# Mutating a nanobody against a Clostridium immunity protein 63 domain-containing protein

Target, the immunity protein 63 domain-containing protein from Clostridium: MNTIQELEAWLVKNCYSFQELTIGHHFAPEGIVIEEDGNRFNWCYSERGNKRILKSFDSEKELVDYAMDQLTADKWYKAHIIAFTFDEEKIKELEAYLSERKIGYERNDIPNYTKGRPAYRIFVFGCDIKKTEHLKARYMYA

Starting nanobody, numbered sequentially along the chain: QVQLVESGGGLVQAGGSLRLSCAASGSILRKNIVGWYRQAPGKQRELVAAINFLGNIYYADSVKGRFTLSRDNAKNTVYLQMNSLKPEDTAVYYCNVVRIRQYWGQGTQVTVSS

The predicted pose of the binder on its target:
């Protein structure tokens, strides 16, 4: 794998979420930016309209190799939210559904999202999103 | 690339006070849900105090009236003022910020001797 375009295709094939990653045709409002800028190949961080270069390379392959190491080491680049609810019964229903089908997931609740109310969240990882995306209609913002 | 650093922990006698600080790179502590959690040995991590996306501040019942959460936007820092400390408050205290994922600091030890 030698090019940013090849890396982007690989990330799509491996069901990366692009929630915190800007590359090629994929944009995230905040997070990592993988880019070519003139003769440089950069790994950047973008936050609230400000971009700073974290690491810069002379070759595209060096950037791609570095990016592969970083993006494969942190499963949260493959994280997909499928539930965001204030209803504890719904989140338990979804956990039972996922467990019965042996689909890996993580709870990531926010204990005080609104005054006196936790927000319950479930994430799935990688290509398990293809098996679970239809569940968002029932469990996102329900 | 988000880093949260807690400080201000230590050993204090019951009835004493400590002020914890959470510093962050960038501007992540503004307008995000920010919280303080604690974990005592053998217990689950529990919410102590938090500011939500509406700016409202929540305190756990066990600390209400004794602890005060505040934010200094100029310093990109959140504080937890802990007064009237009890041995039960002994724990590692963690700063937390909620974005798409949650970000955690490494924690600061608070030990309250009787």

All structures and binding outcomes described here were computed, not measured.

## Design 1: Y58F

Tyr58, in the binder's CDR2, rested against target Asn112. Applied to the starting design, Y58F was predicted to be roughly binding-neutral and was not kept. Phe58 lay against target Asn112 and Gly116, and binder Ala50 gained a backbone hydrogen bond to Asn112. The tyrosine hydroxyl seemed dispensable.

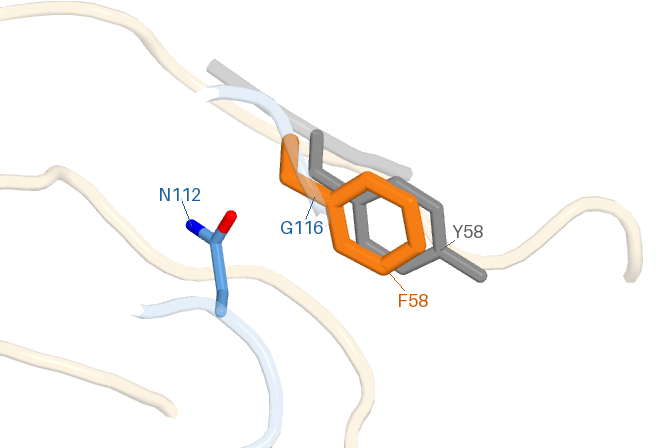
Y58F beside target Asn112 and Gly116, with the old side chain gray, the new one orange and target residues blue. These views use one predicted model apiece and draw its polar contacts as dashes; the text follows the consensus of the predictions, so the two can differ.

## Design 2: G26N

Gly26, in CDR1, only grazed target Glu47. G26N was expected to leave the complex about as strong as before, and the running best stood. Asn26 packed against Glu47, and binder Arg99 gained a salt bridge to target Glu20, but neither contact brought an evident advantage.

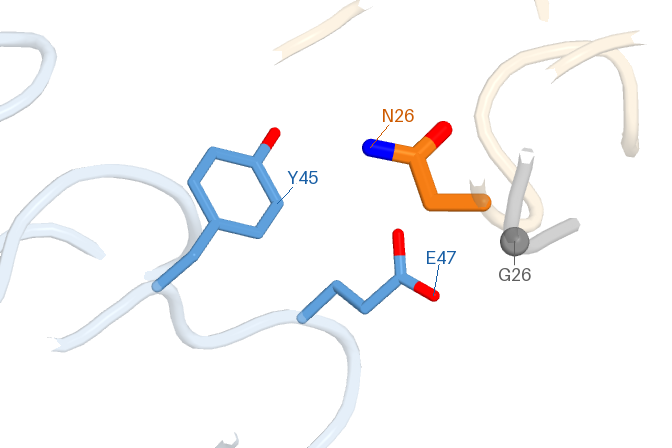
G26N beside target Tyr45 and Glu47.

## Design 3: N56E

Asn56, in CDR2, made only glancing contact with target Lys115. Predicted binding under N56E was improved, and this design became the running best. Glu56 packed against Lys115 and hydrogen-bonded to its backbone. The longer side chain probably reached this loop more easily, and its negative charge may have suited the lysine, although no salt bridge was seen.

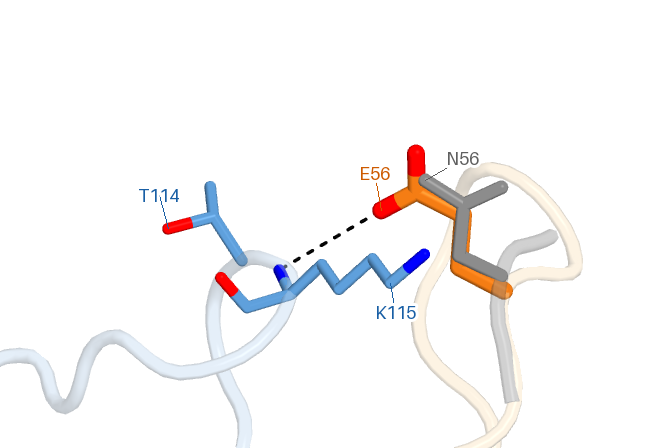
N56E beside target Thr114 and Lys115.

## Design 4: L29S

Leu29, in CDR1, had no stable contact with the target. L29S appeared detrimental to modelled binding and was discarded. Ser29 brushed target Glu47 and Arg48, while binder Arg99 gained a salt bridge to Glu47 and stopped packing against target Glu30. The leucine may have supported the shape of CDR1, an indirect role that a small polar residue would fill poorly.

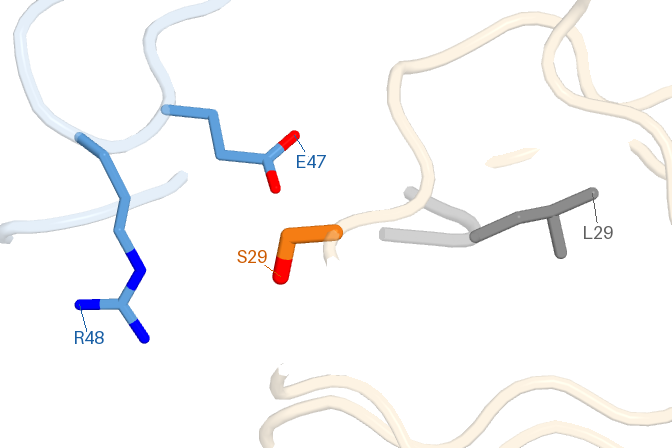
L29S near target Glu47 and Arg48, with the old binder superposed on the new pose.

## Design 5: R30N, F53I, E56I and V98N

In CDR1, Arg30 sat near the like charge of target Arg48. In CDR2, Phe53 lay against target Tyr113 and Glu56 held target Lys115, while Val98 in CDR3 touched target Ile110. The variant carrying R30N, F53I, E56I and V98N was predicted to bind far worse and was dropped. It could not be placed reliably on the target. Losing an aromatic contact, a hydrogen bond and a nonpolar contact may have outweighed any relief of repulsion, but no single mutation could be blamed.

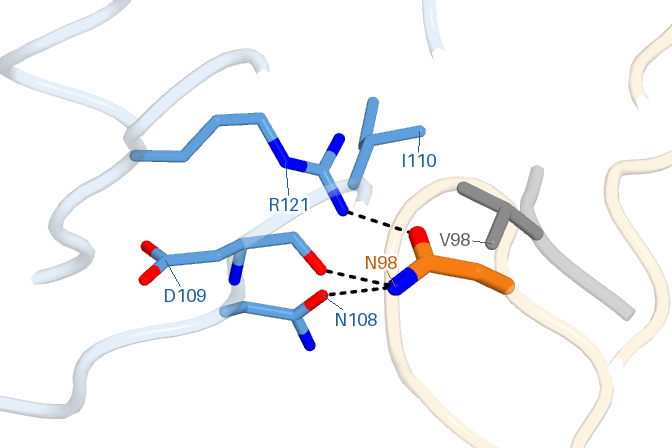
V98N with target Asn108, Asp109, Ile110 and Arg121.

## Design 6: F53I, E56Y, I100D and Q102N

Besides the CDR2 contacts of Phe53 and Glu56, this design involved two CDR3 residues. Ile100 packed against target Gln19 and made a backbone hydrogen bond to target Arg121; Gln102 hydrogen-bonded to target Asn108 and the Asp109 backbone. Applied to the running best, F53I, E56Y, I100D and Q102N strongly disfavored predicted binding and were rejected. No dependable binding mode emerged. Asp100 might have been repelled by nearby target Glu20, though its effect was not isolated.

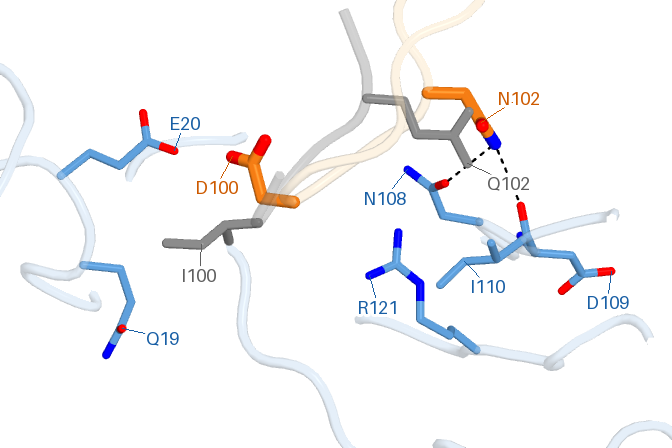
I100D and Q102N with target Gln19, Glu20, Asn108, Asp109, Ile110 and Arg121.

## Design 7: R101N

Arg101, in CDR3, formed salt bridges with target Glu20 and Asp74 and lay against target Trp76. R101N was expected to weaken the complex greatly, so arginine stayed. The variant's placement on the target was uncertain. Short, neutral asparagine presumably could neither pair with the two carboxylates nor cover the tryptophan ring.

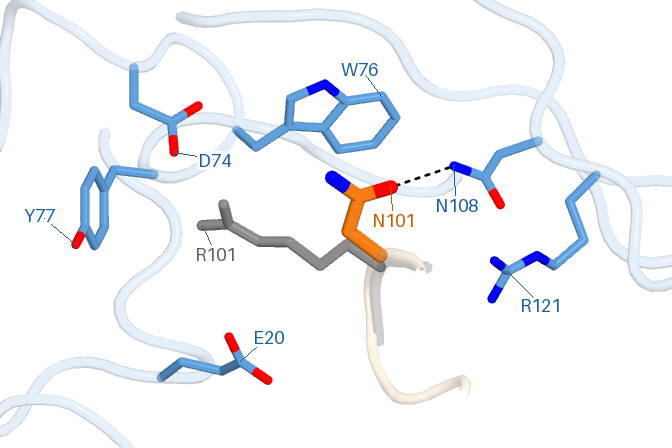
R101N with target Glu20, Asp74, Trp76 and Tyr77.

## Design 8: I33Y, N52Y, F53M and R101V

Ile33, in CDR1, touched target Ile110 and Tyr113. In CDR2, Asn52 skimmed the target loop from Asn112 to Lys115 and Phe53 met Tyr113, while Arg101 held its two salt bridges. Predicted binding under I33Y, N52Y, F53M and R101V was severely impaired, and none was retained. No convincing complex was obtained. Given design 7, losing Arg101 might have sufficed, so little could be learned about the other mutations.

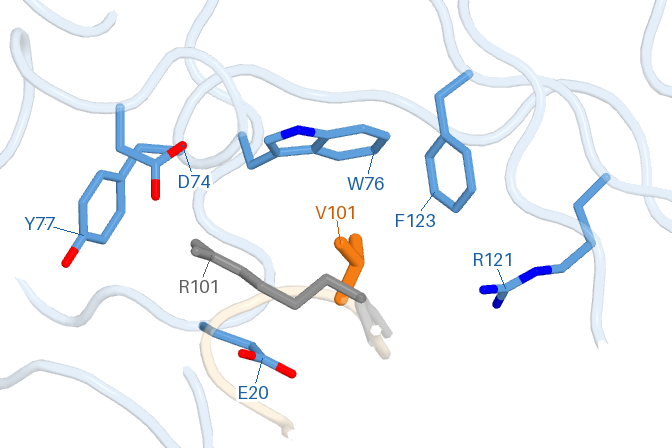
R101V with target Glu20, Asp74, Trp76 and Tyr77.

## Design 9: I51K

Ile51, in CDR2, lightly touched target Asn112. I51K appeared harmful to computed binding and was set aside. Lys51 touched Asn112 just as lightly, so the contacts did not explain the loss. This position commonly faces a nanobody's core, where a charge could have disturbed the loop's support.

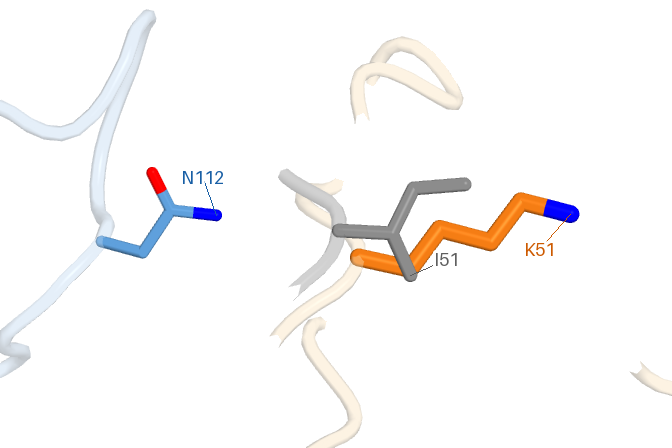
I51K near target Asn112.

## Design 10: N52Q

Asn52 had only marginal contact with the target loop from Asn112 to Lys115. The N52Q variant was predicted to bind about equally well and was not adopted. Gln52 packed against target Asn112, Tyr113 and Thr114, and binder Phe53 gained a backbone-to-backbone hydrogen bond with Tyr113. However, binder Glu56 lost its bond to Lys115, and framework Leu47 shifted from target Pro111 to Asn112. Gains and losses apparently cancelled.

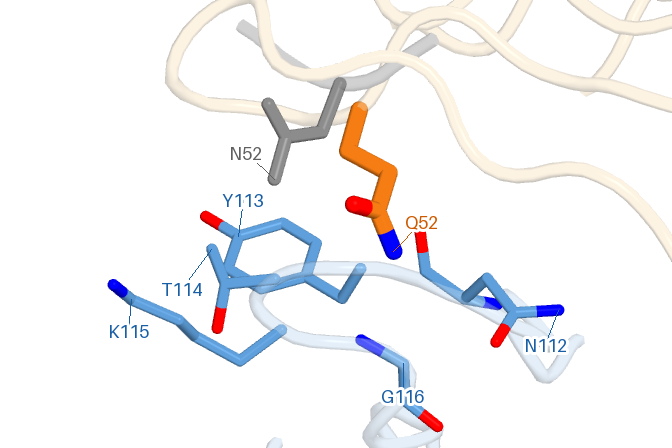
N52Q along the target loop from Asn112 to Gly116.

## Design 11: R99F

Arg99, in CDR3, formed a salt bridge with target Glu30, a hydrogen bond to target Tyr45 and a backbone hydrogen bond to target Arg121. Applied to the running best, R99F disfavored modelled binding and was discarded. Phe99 packed against target Glu20 and Glu30 but made none of those polar interactions. A neutral ring was probably a poor partner for this acidic surface.

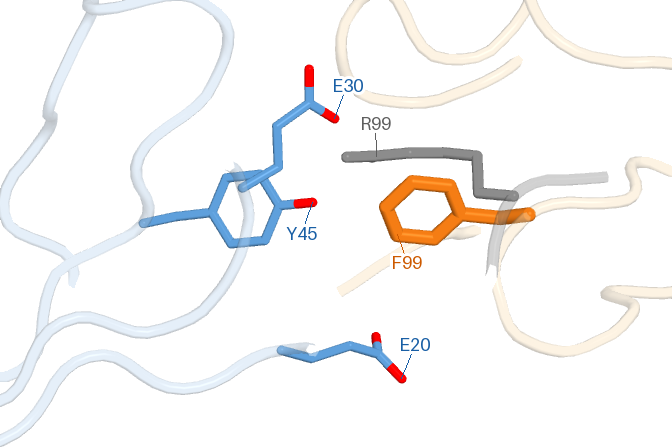
R99F with target Glu20, Glu30 and Tyr45.

## Design 12: R101Q

Arg101 bridged target Glu20 and Asp74 alongside Trp76. R101Q was expected to weaken the complex sharply and was not kept. The variant had no trustworthy placement on the target. Glutamine reaches further than asparagine yet fared similarly, suggesting that the site needed arginine's charge, its full length or both.

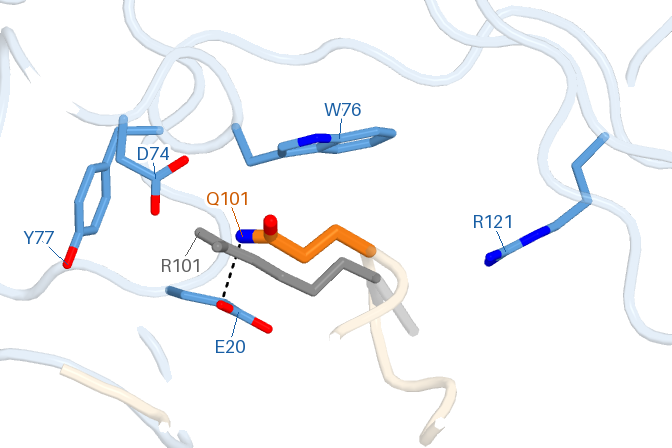
R101Q with target Glu20, Asp74, Trp76 and Tyr77.

## Design 13: Q102P

Gln102, in CDR3, packed against target Asn108 and hydrogen-bonded to it and to the Asp109 backbone. Predicted binding under Q102P was improved, making this the running best. Pro102 gave up those bonds but packed against target Trp76 as well as Asn108. Binder Ile100 switched its backbone hydrogen bond from target Arg121 to Asn108, and binder Ile33 and Ala50 gained contact with target Pro111. Binder Val98 lost its packing on target Ile110, and Glu56 its bond to Lys115. Proline may have helped by stiffening CDR3 and offering the tryptophan a nonpolar ring.

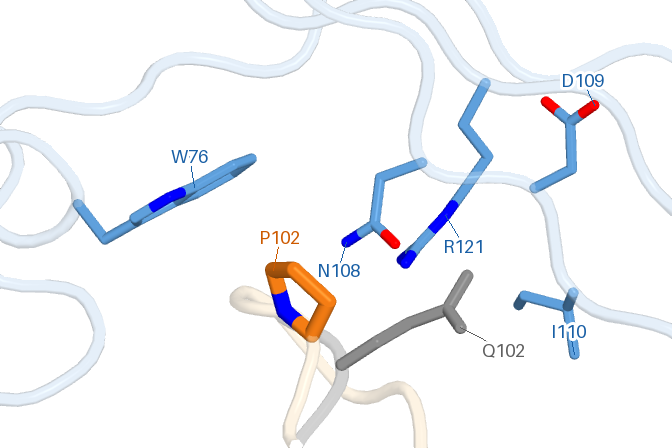
Q102P with target Trp76, Asn108 and Asp109.

## Design 14: Y58D

In the running best, Tyr58 lay against target Asn112 and Gly116. Y58D appeared inconsequential for predicted binding and was not adopted at this stage. Asp58 kept both contacts, although binder Ala50 stopped packing against Asn112. Together with Y58F, this suggested a tolerant position that did not need a ring.

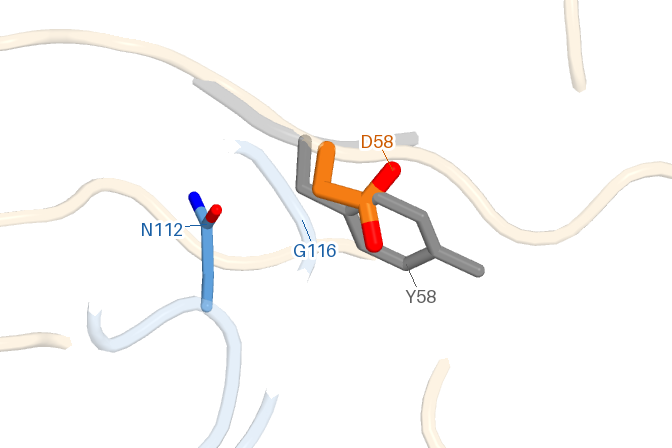
Y58D beside target Asn112 and Gly116.

## Design 15: L29S

Leu29 still lacked a stable target contact with Pro102 in place. The L29S variant was predicted to bind worse, and leucine was retained. Ser29 again grazed target Glu47 and Arg48. Binder Ser27 lost both hydrogen bonds to Glu47, and Ile33 left target Pro111. New contacts from binder Asn52, Val98 and Arg99 to target Tyr113, Ile110 and Glu47, respectively, did not compensate. The result again pointed to Leu29 shaping CDR1.

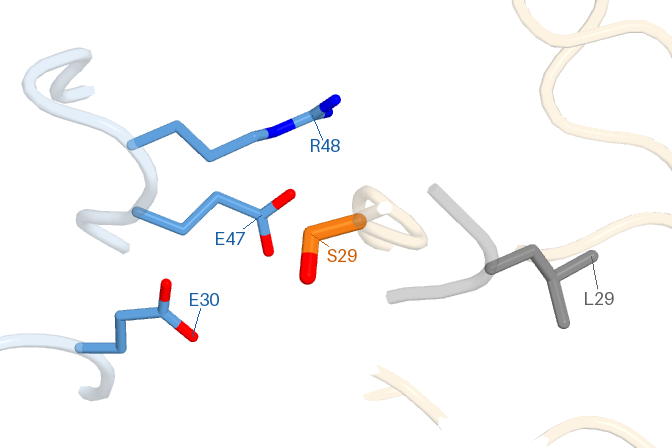
L29S near target Glu30, Glu47 and Arg48, with the old binder superposed on the new pose.

## Design 16: R99Y

Arg99 paired with target Glu30 and made a backbone hydrogen bond to target Arg121. Applied to the running best, R99Y disfavored computed binding and was dropped. Tyr99 merely brushed Arg121. Binder Lys31 took over the salt bridge to Glu30, but Ile100 lost its bond to target Asn108 and Ala50 its packing on target Asn112. As with phenylalanine, a neutral ring seemed unable to replace the flexible cation.

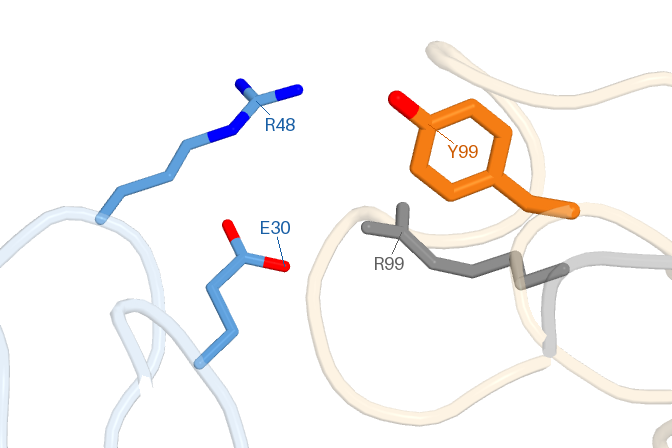
R99Y with target Glu30 and Arg48.

## Design 17: N32I, I33T, E56D and Y58D

In CDR1, Asn32 had no lasting target contact, and Ile33 touched target Ile110, Pro111 and Tyr113. In CDR2, Glu56 packed against target Lys115 and made a backbone hydrogen bond to target Asn112, while Tyr58 lay on Asn112 and Gly116. Together, N32I, I33T, E56D and Y58D were expected to strengthen the complex, and this design became the running best.

Ile32 grazed target Arg48, Thr33 kept Ile110 and Pro111 but left Tyr113, and both aspartates preserved their predecessors' contacts. The backbone hydrogen bond to target Glu47 passed from binder Ser27 to Ile28. Binder Arg30 gained a backbone bond to Arg48, and Arg99 a salt bridge to Glu47. Binder Tyr103 lost its bond to target Glu20, and Ala50 its packing on Asn112. A reseated CDR1 may explain the gain, but no single mutation could be credited; Y58D alone had been about neutral.

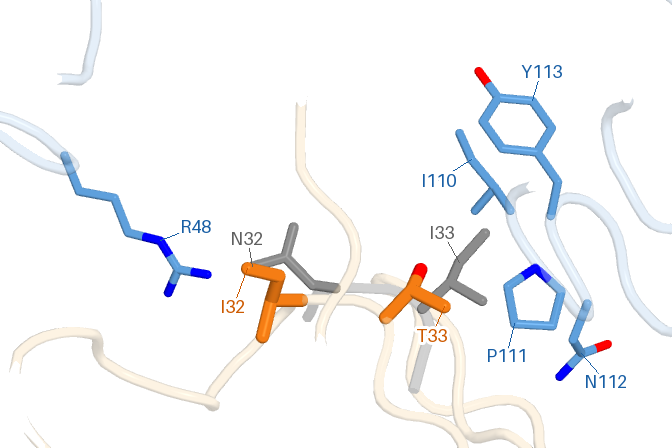
N32I and I33T with target Arg48, Ile110, Pro111 and Tyr113.

## What the predictions favored

Design 17 was the best overall, with far better predicted binding than the start and a moderately confident modelled interface. It carried N32I, I33T, N56D, Y58D and Q102P.

Final sequence: QVQLVESGGGLVQAGGSLRLSCAASGSILRKITVGWYRQAPGKQRELVAAINFLGDIDYADSVKGRFTLSRDNAKNTVYLQMNSLKPEDTAVYYCNVVRIRPYWGQGTQVTVSS

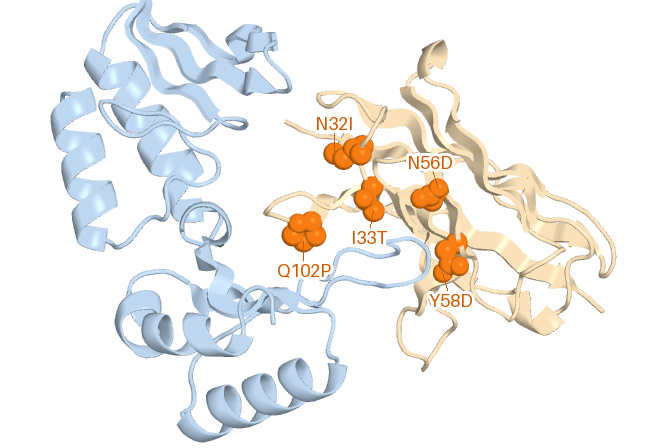
The final complex, with the target pale blue, the binder pale orange and side chains that differ from the start as orange spheres.

Above all, the predictions favored two CDR3 arginines facing the target's acidic residues: Arg101 against Glu20, Asp74 and the rings of Trp76 and Tyr77, and Arg99 against Glu30 and Glu47. Beside them, proline was preferred to glutamine at binder position 102, against target Trp76 and Asn108.

Along the target loop from Ile110 to Gly116, the favored design placed compact or aliphatic binder residues, Thr33, Leu47, Ala50 and Val98, against Ile110 and Pro111. It also kept an acidic side chain at position 56 near target Lys115, whereas position 58 accepted aromatic or acidic residues. CDR1 met target Glu47 and Arg48 largely through backbone hydrogen bonds.

The predictions argued against neutral replacements for Arg101, aromatic replacements for Arg99, and swapping Leu29 for serine or Ile51 for lysine, even though those two hydrophobic residues had little or no contact with the target.